Student: What is the target, and where does the binder sit?

Tutor: It is a Streptomyces isochorismatase, possibly just one domain of it. The site spans short helices and a connecting loop, mixing hydrophobic and acidic side chains. Every structure and outcome here is a computed prediction, with no assay behind it.

Student: The target sequence is: MALTRRLIREDVARALGEDPDEPGDAWEFGDEENLLDLGLDSVRLMSLIARWRREHDVEVSFADLAERPSVAAWAALLVEAPS

The starting design, a 94-residue minibinder, is: FSLKEIKEALFALIEEIIKVFKSDPAFTESDIAEVRAALEKAARGESTAEDAVAVVERILSERGGKELEGKIRGAMKIFVNTVARVKKAEAANN

Predicted structure:
């Protein structure tokens, strides 16, 4: 199954919602919003990387995701880039 | 996520940060060793995450690696978030 922007958003919302201390319990964040400002940590990000590799055969580095940490930027990197 | 899993991810992040520094020859082995020591000290709870950020920012400013600044600053923000998560997990376990 191909990774899509919607799947990225759903996975991120789930990861952020797993911590009751996260701002707003908010899976309702904008696609341009900085995910690090919402409290995304390394364990959640590594879990996303592992999930995307396992379920979608997507390889991505931690550093690339950290550079522009938004759903829109990740979709541009992971969905619009040829594998 | 358990406290153990969060700490493992924190140390894994240290290695990812080191990889970024190693990718640019402007950073010396001494720079890289200093960064690693500061990150590991904060991860062990022996200093604050902010202490590690200060070391990283100083080394970035001394070497002027513009193309890596975004990656390193993003990774350091994740580092700060992760240290805070460890502290919260430790408090919740008590």
């Amino acid at each position: 199954m191909a990774l899509t922007r919607r799947l990225i958003r759903e996975d991120v919302a789930r990861a952020l919602g797993e911590d009751p201390d996260e701002p707003g319990d908010a899976w309702e964040f904008g696609d341009e919003e900085n995910l690090l400002d919402l409290g995304l940590d390394s364990v959640r990000l590594m879990s996303l990387i592992a999930r995307w590799r396992r379920e979608h055969d997507v390889e991505v580095s931690f550093a690339d995701l950290a550079e522009r940490p938004s759903v829109a930027a990740w979709a541009a990197l992971l969905v619009e880039a040829p594998s | 996520f358990s406290l153990k899993e969060i700490k493992e991810a924190l140390f894994a992040l240290i290695e990812e940060i080191i990889k970024v520094f190693k990718s640019d020859p402007a950073f010396t082995e001494s720079d890289i060793a200093e960064v690693r020591a500061a990150l590991e000290k904060a991860a062990r709870g022996e200093s604050t995450a902010e202490d590690a950020v200060a070391v990283v920012e100083r080394i970035l400013s001394e070497r002027g690696g513009k193309e890596l600044e975004g990656k390193i600053r993003g990774a350091m923000k994740i580092f700060v978030n992760t240290v805070a998560r460890v502290k919260k997990a430790e408090a919740a376990n008590n």

How do they meet?

Tutor: The binder's helix 1 lies against target S42, V43, M46 and F62. Its helix 4 runs from target E67 past L36 to the loop carrying D41. Each trial builds on the best design so far, the incumbent.

Student: Would L13T, in helix 1, be predicted to bind less well than the starting design?

Tutor: No, far better, and it becomes the incumbent. Leucine rests against target S42 and F62. Threonine keeps the F62 contact and hydrogen-bonds to S42. A small side chain that satisfies the serine's hydroxyl seems to outweigh the losses elsewhere, including binder A9's backbone hydrogen bond to that serine.

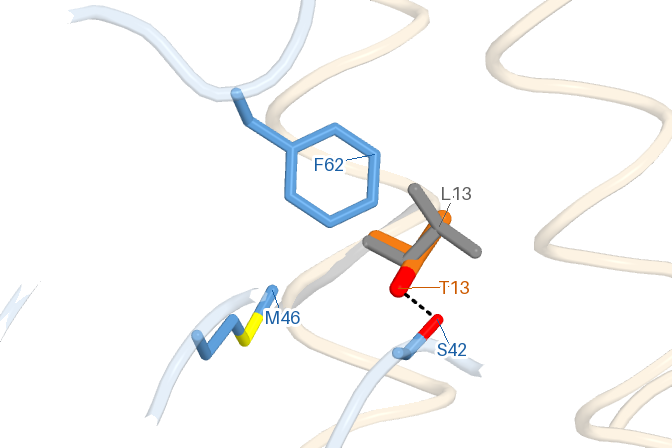
L13T beside target S42, M46 and F62, with the old side chain gray, the new one orange and target residues blue. Dashes in these pictures mark polar contacts in a single prediction; the description keeps to bonds found in a majority of the models.

Student: Is K77I, in helix 4, a predicted improvement or a regression?

Tutor: Neither; it performs on par, so the incumbent stays. Both side chains lean on target L36. Lysine's long carbon stem may already supply the greasy contact that isoleucine offers.

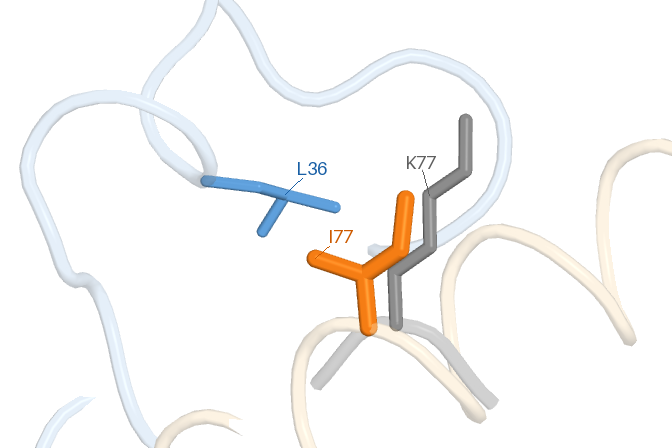
K77I beside target L36.

Student: Does F1L+R85L do anything to predicted binding?

Tutor: Yes, it strengthens it, and both changes join L13T in the incumbent. At the binder's tip, leucine touches target V43 as phenylalanine does. In helix 4, R85 forms a salt bridge with target D41 but sits near the similarly charged R44; leucine simply packs against D41. Binder I6 also reaches target V43, and A9 regains its hydrogen bond. Relieving repulsion may help, but neither change can be credited alone.

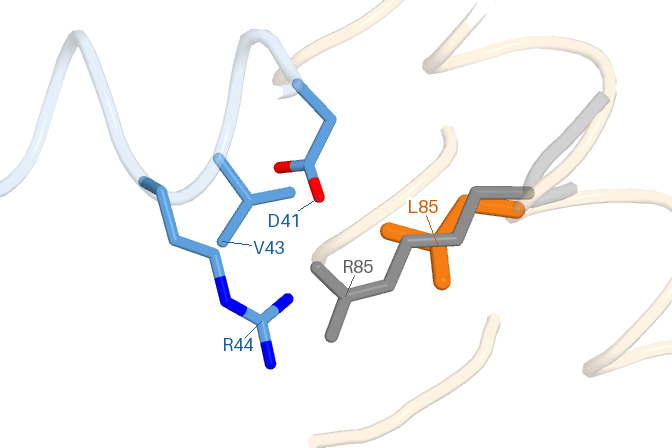
R85L near target D41, V43 and R44.

Student: Would E5F, in helix 1, be expected to bind less well than the incumbent?

Tutor: No, about as well, and it is not kept. Glutamate and phenylalanine both only graze target V43, so the ring has little to bury itself against.

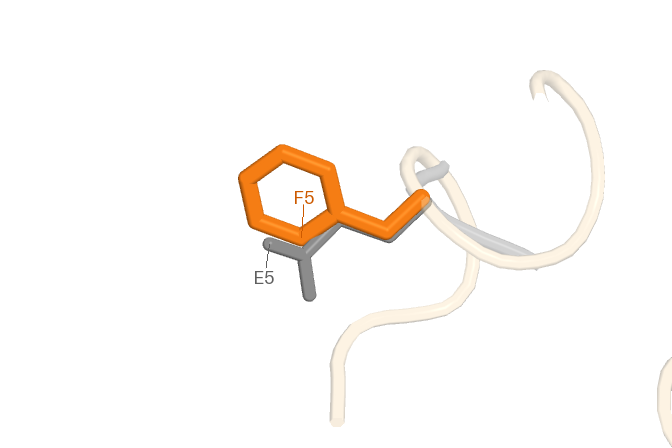
E5F, with no target residue close enough to draw.

Student: And is E5D a predicted step forward or back?

Tutor: Neither, so E5 remains. The shorter acid also just brushes target V43. With both a ring and a small acid tolerated, this position looks peripheral.

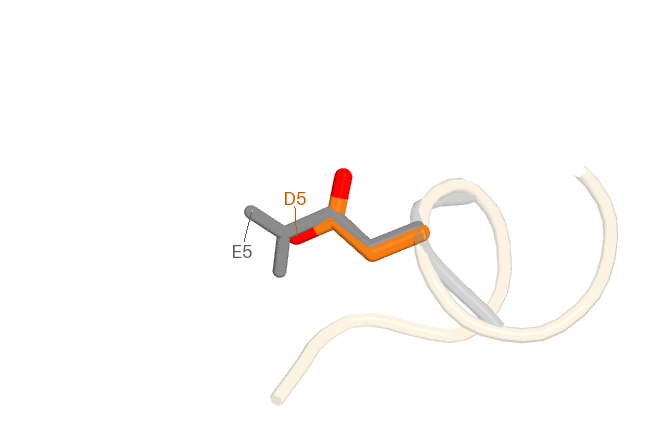
E5D, with no target residue near enough to show.

Student: Does A9I+L85K affect modelled binding at all?

Tutor: Not really, and the incumbent stands. In helix 1, I9 keeps alanine's contacts with target S42 and V43 but loses the backbone hydrogen bond. K85 still lies against target D41, adds V43 and forms salt bridges with D19 and D41, yet brings positive charge back near R44. Gains and costs may cancel, though the pairing hides each change's share.

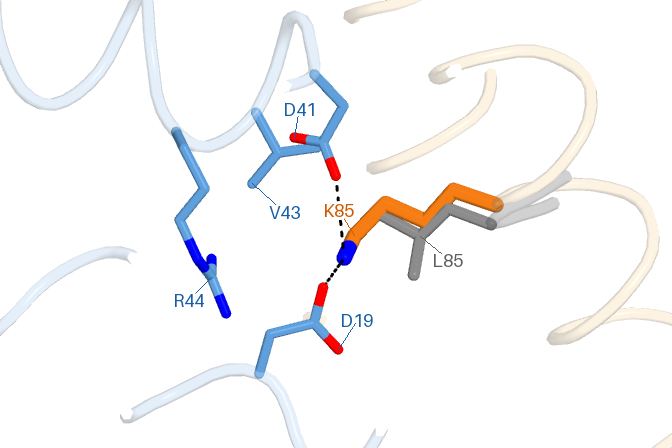
L85K among target D19, D41, V43 and R44.

Student: Would A75R, in helix 4, be predicted to bind less well?

Tutor: Yes, less well, so it is dropped. Alanine hardly reaches target F62 and A66, whereas arginine contacts A63 and forms a salt bridge with E67. However, binder K71 loses its hold on target A63 and D64, and binder T13 leaves F62. The new charge pair apparently comes at the expense of existing contacts.

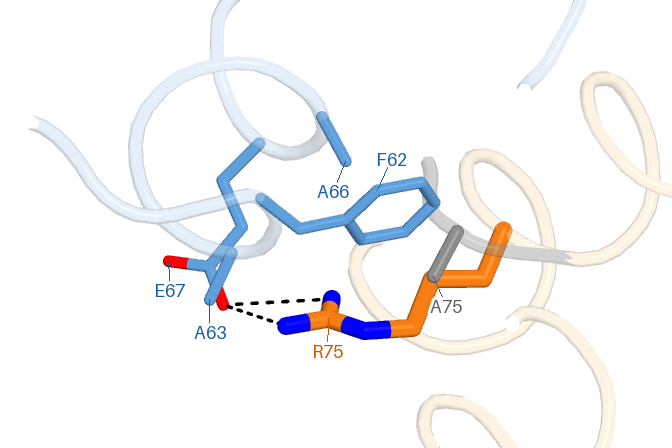
A75R near target F62, A63, A66 and E67.

Student: Is L85A an improvement or a regression in the predictions?

Tutor: A regression, so leucine stays. Alanine scarcely reaches target D41, which leucine covers, and binder A9 loses its hydrogen bond to target S42. This suggests that position 85 needs some length, which leucine and lysine both supply.

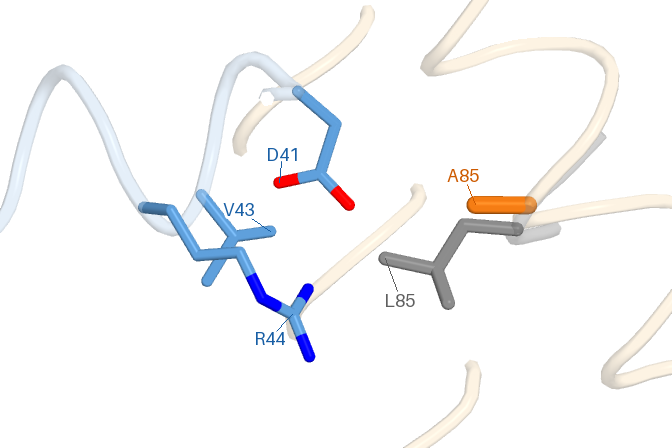
L85A near target D41, V43 and R44.

Student: Does L1I+I78V do anything to computed binding?

Tutor: Not really, and neither is carried forward. I1 meets target V43 just as leucine does. In the middle of helix 4, V78 retains isoleucine's contacts with target L36, D41, S42 and F62, trading A66 for L45. Both residues branch close to the backbone, which may let them fill this hollow similarly.

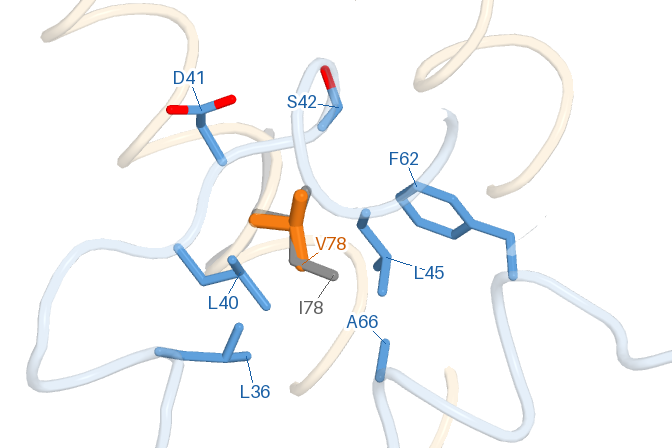
I78V among target L36, D41, S42, L45, F62 and A66.

Student: Would G70N, in helix 4, be expected to bind less well?

Tutor: No, about as well, which leaves the incumbent in place. Like glycine, asparagine only skims target A66 and E67, finding no hydrogen-bond partner there.

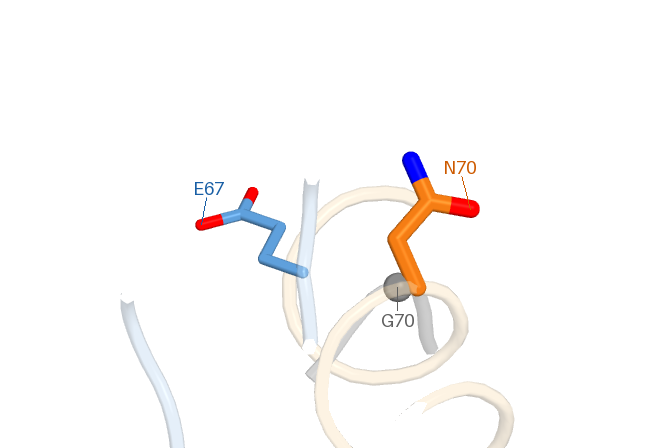
G70N near target E67.

Student: Is E16R, in helix 1, a predicted gain or loss?

Tutor: A large loss, and it is rejected. Glutamate lies against target F62, but the arginine variant has no reliable predicted placement. Extra length or reversed charge could be responsible; there are no trustworthy contacts to settle it.

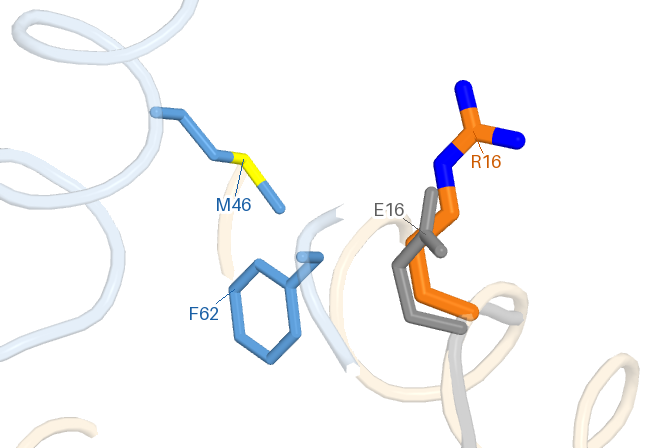
E16R, with the variant laid onto the earlier design's pose, near target M46 and F62.

Student: Does T13R alter predicted binding?

Tutor: Yes, it weakens it greatly, so T13 stays. Threonine hydrogen-bonds to target S42 and touches F62, while with arginine the complex cannot be modelled with confidence. A long, charged side chain probably cannot fit where threonine nestles.

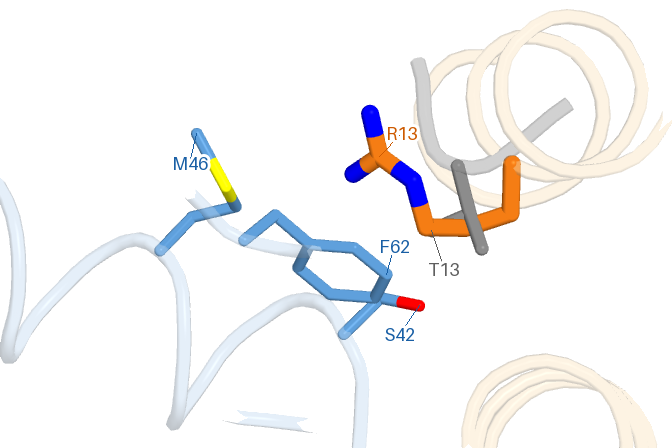
T13R near target S42, M46 and F62.

Student: Would E16Y+I78L be predicted to bind less well than the incumbent?

Tutor: Yes, far less well, and both are discarded. Y16 keeps target F62 and adds A63, but L78 loses isoleucine's contacts with target S42 and A66. Binder A9's hydrogen bond and K71's salt bridge also go. Tyrosine's bulk or leucine's different branching might unsettle the fit, and this trial cannot separate them.

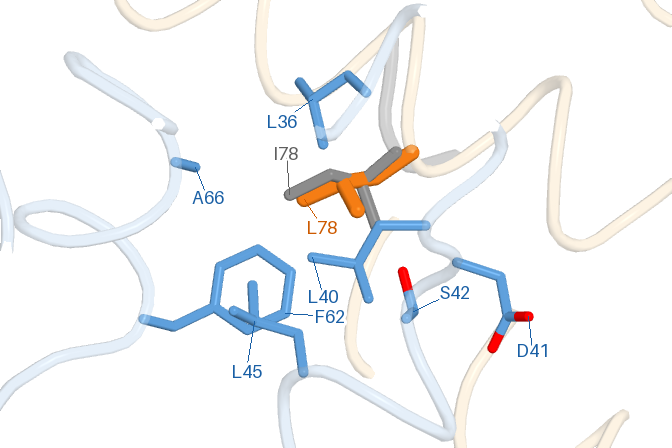
I78L among target L36, D41, S42, L45, F62 and A66.

Student: Is E16L+K77L a modelled improvement or regression?

Tutor: A large regression, so the incumbent holds. Position 16 moves from target F62 to A66 and E67. K77, which in the incumbent touches target L36 and forms a salt bridge with D37, becomes a leucine that hardly meets L36. Binder A9 and A12 also part from target S42 and M46, suggesting that helix 1 shifts. The earlier tolerance of K77I casts suspicion on E16L, without isolating it.

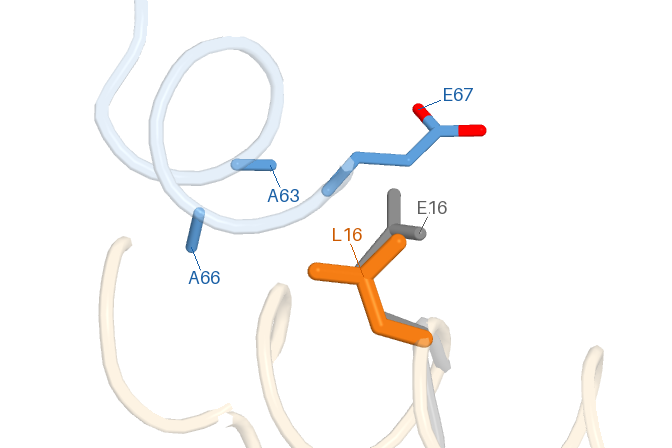
E16L, with the old binder laid onto the new pose, near target A63, A66 and E67.

Student: Does G70D do anything to expected binding?

Tutor: Not really; it is neutral and not adopted. Where glycine makes only glancing contact, aspartate puts negative charge near target E67. Water may screen the repulsion at this edge of the interface.

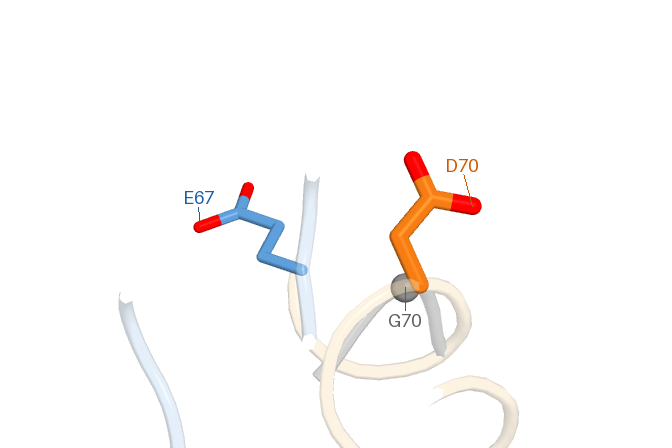
G70D near target E67.

Student: Would L1M be predicted to bind less well?

Tutor: No, about as well, so L1 remains. Methionine rests on target V43, as leucine and isoleucine do. The exact shape of the hydrophobic group seems to matter little at the chain's end.

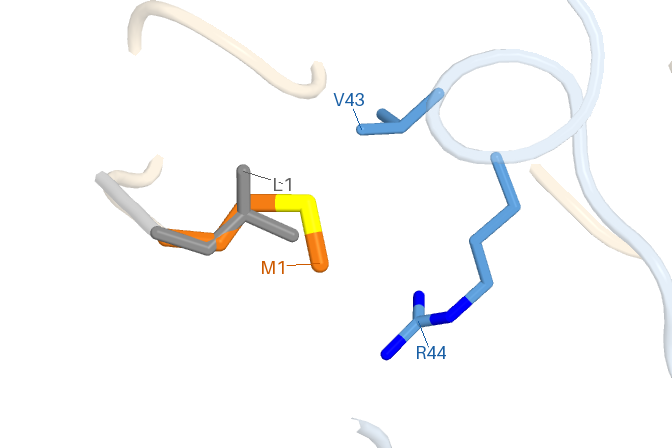
L1M near target V43 and R44.

Student: Is G74I, in helix 4, a predicted improvement or a regression?

Tutor: A large regression, so glycine stays. Glycine makes only faint contact with target L36 and A66; isoleucine presses on both and on P69. Meanwhile binder K71 loses target A63 and its salt bridge with D64. The added bulk may prop the helix away, so more local contact need not mean a better fit.

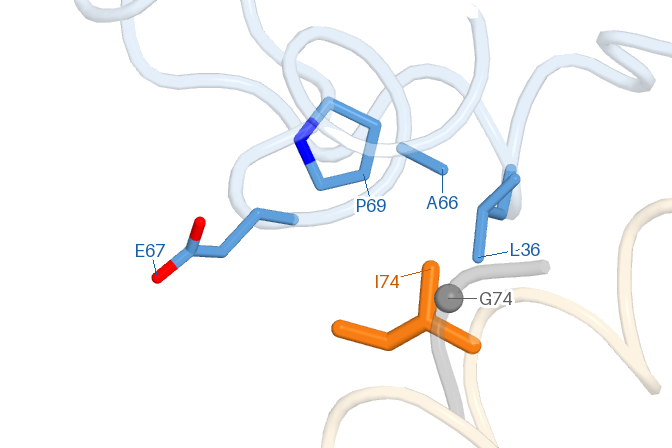
G74I among target L36, A66, E67 and P69.

Student: Does T13K+K71N affect predicted binding?

Tutor: Yes, it weakens it greatly, and neither change is kept. In the incumbent, T13 engages target S42 and F62, while K71 lies against target A63 and E67 and pairs with D64. The variant yields no dependable arrangement. Lysine at 13 echoes the arginine result, but removing K71's charge could also contribute.

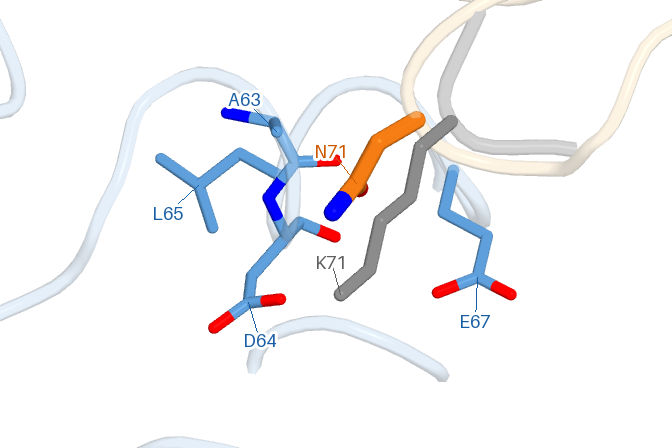
K71N, with the variant laid onto the earlier design's pose, near target A63, D64, L65 and E67.

Student: Which design comes out best overall?

Tutor: The one carrying F1L+L13T+R85L. It is predicted to bind far better than the start, with a confidently modelled interface.

Its sequence is: LSLKEIKEALFATIEEIIKVFKSDPAFTESDIAEVRAALEKAARGESTAEDAVAVVERILSERGGKELEGKIRGAMKIFVNTVALVKKAEAANN

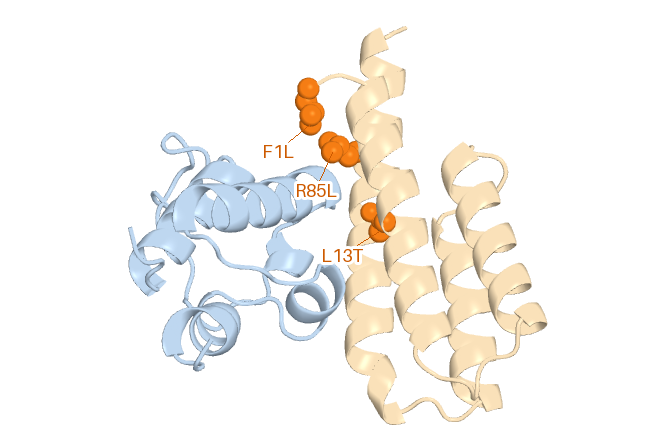
The final complex, with the target pale blue, the binder pale orange and side chains that differ from the start as orange spheres.

Student: So what does this target want from a binder?

Tutor: The predictions favor a close fit around target S42 and F62. Binder position 13 does best as a small hydrogen-bonding threonine, joining T82 and A9's backbone around the serine. Position 78 suits isoleucine, or apparently valine, against target L36 and F62. Binder N81 hydrogen-bonds to the backbone of target L36 and L40, although it and T82 are never varied.

Around that core, the predictions favor a hydrophobic residue at binder position 1 for target V43, and enough length at 85 to cover target D41, as leucine does. E16 is worth keeping, since every variant replacing it fares far worse. K71's salt bridge with target D64 also disappears in several poorer designs. Binder positions 5 and 70 look tolerant but offer no gain.

The predictions argue against long, positive side chains at binder positions 13 and 16, bulk at 74, arginine at 75 and alanine at 85. They give no reward for a new salt bridge or hydrophobic contact that displaces the existing fit.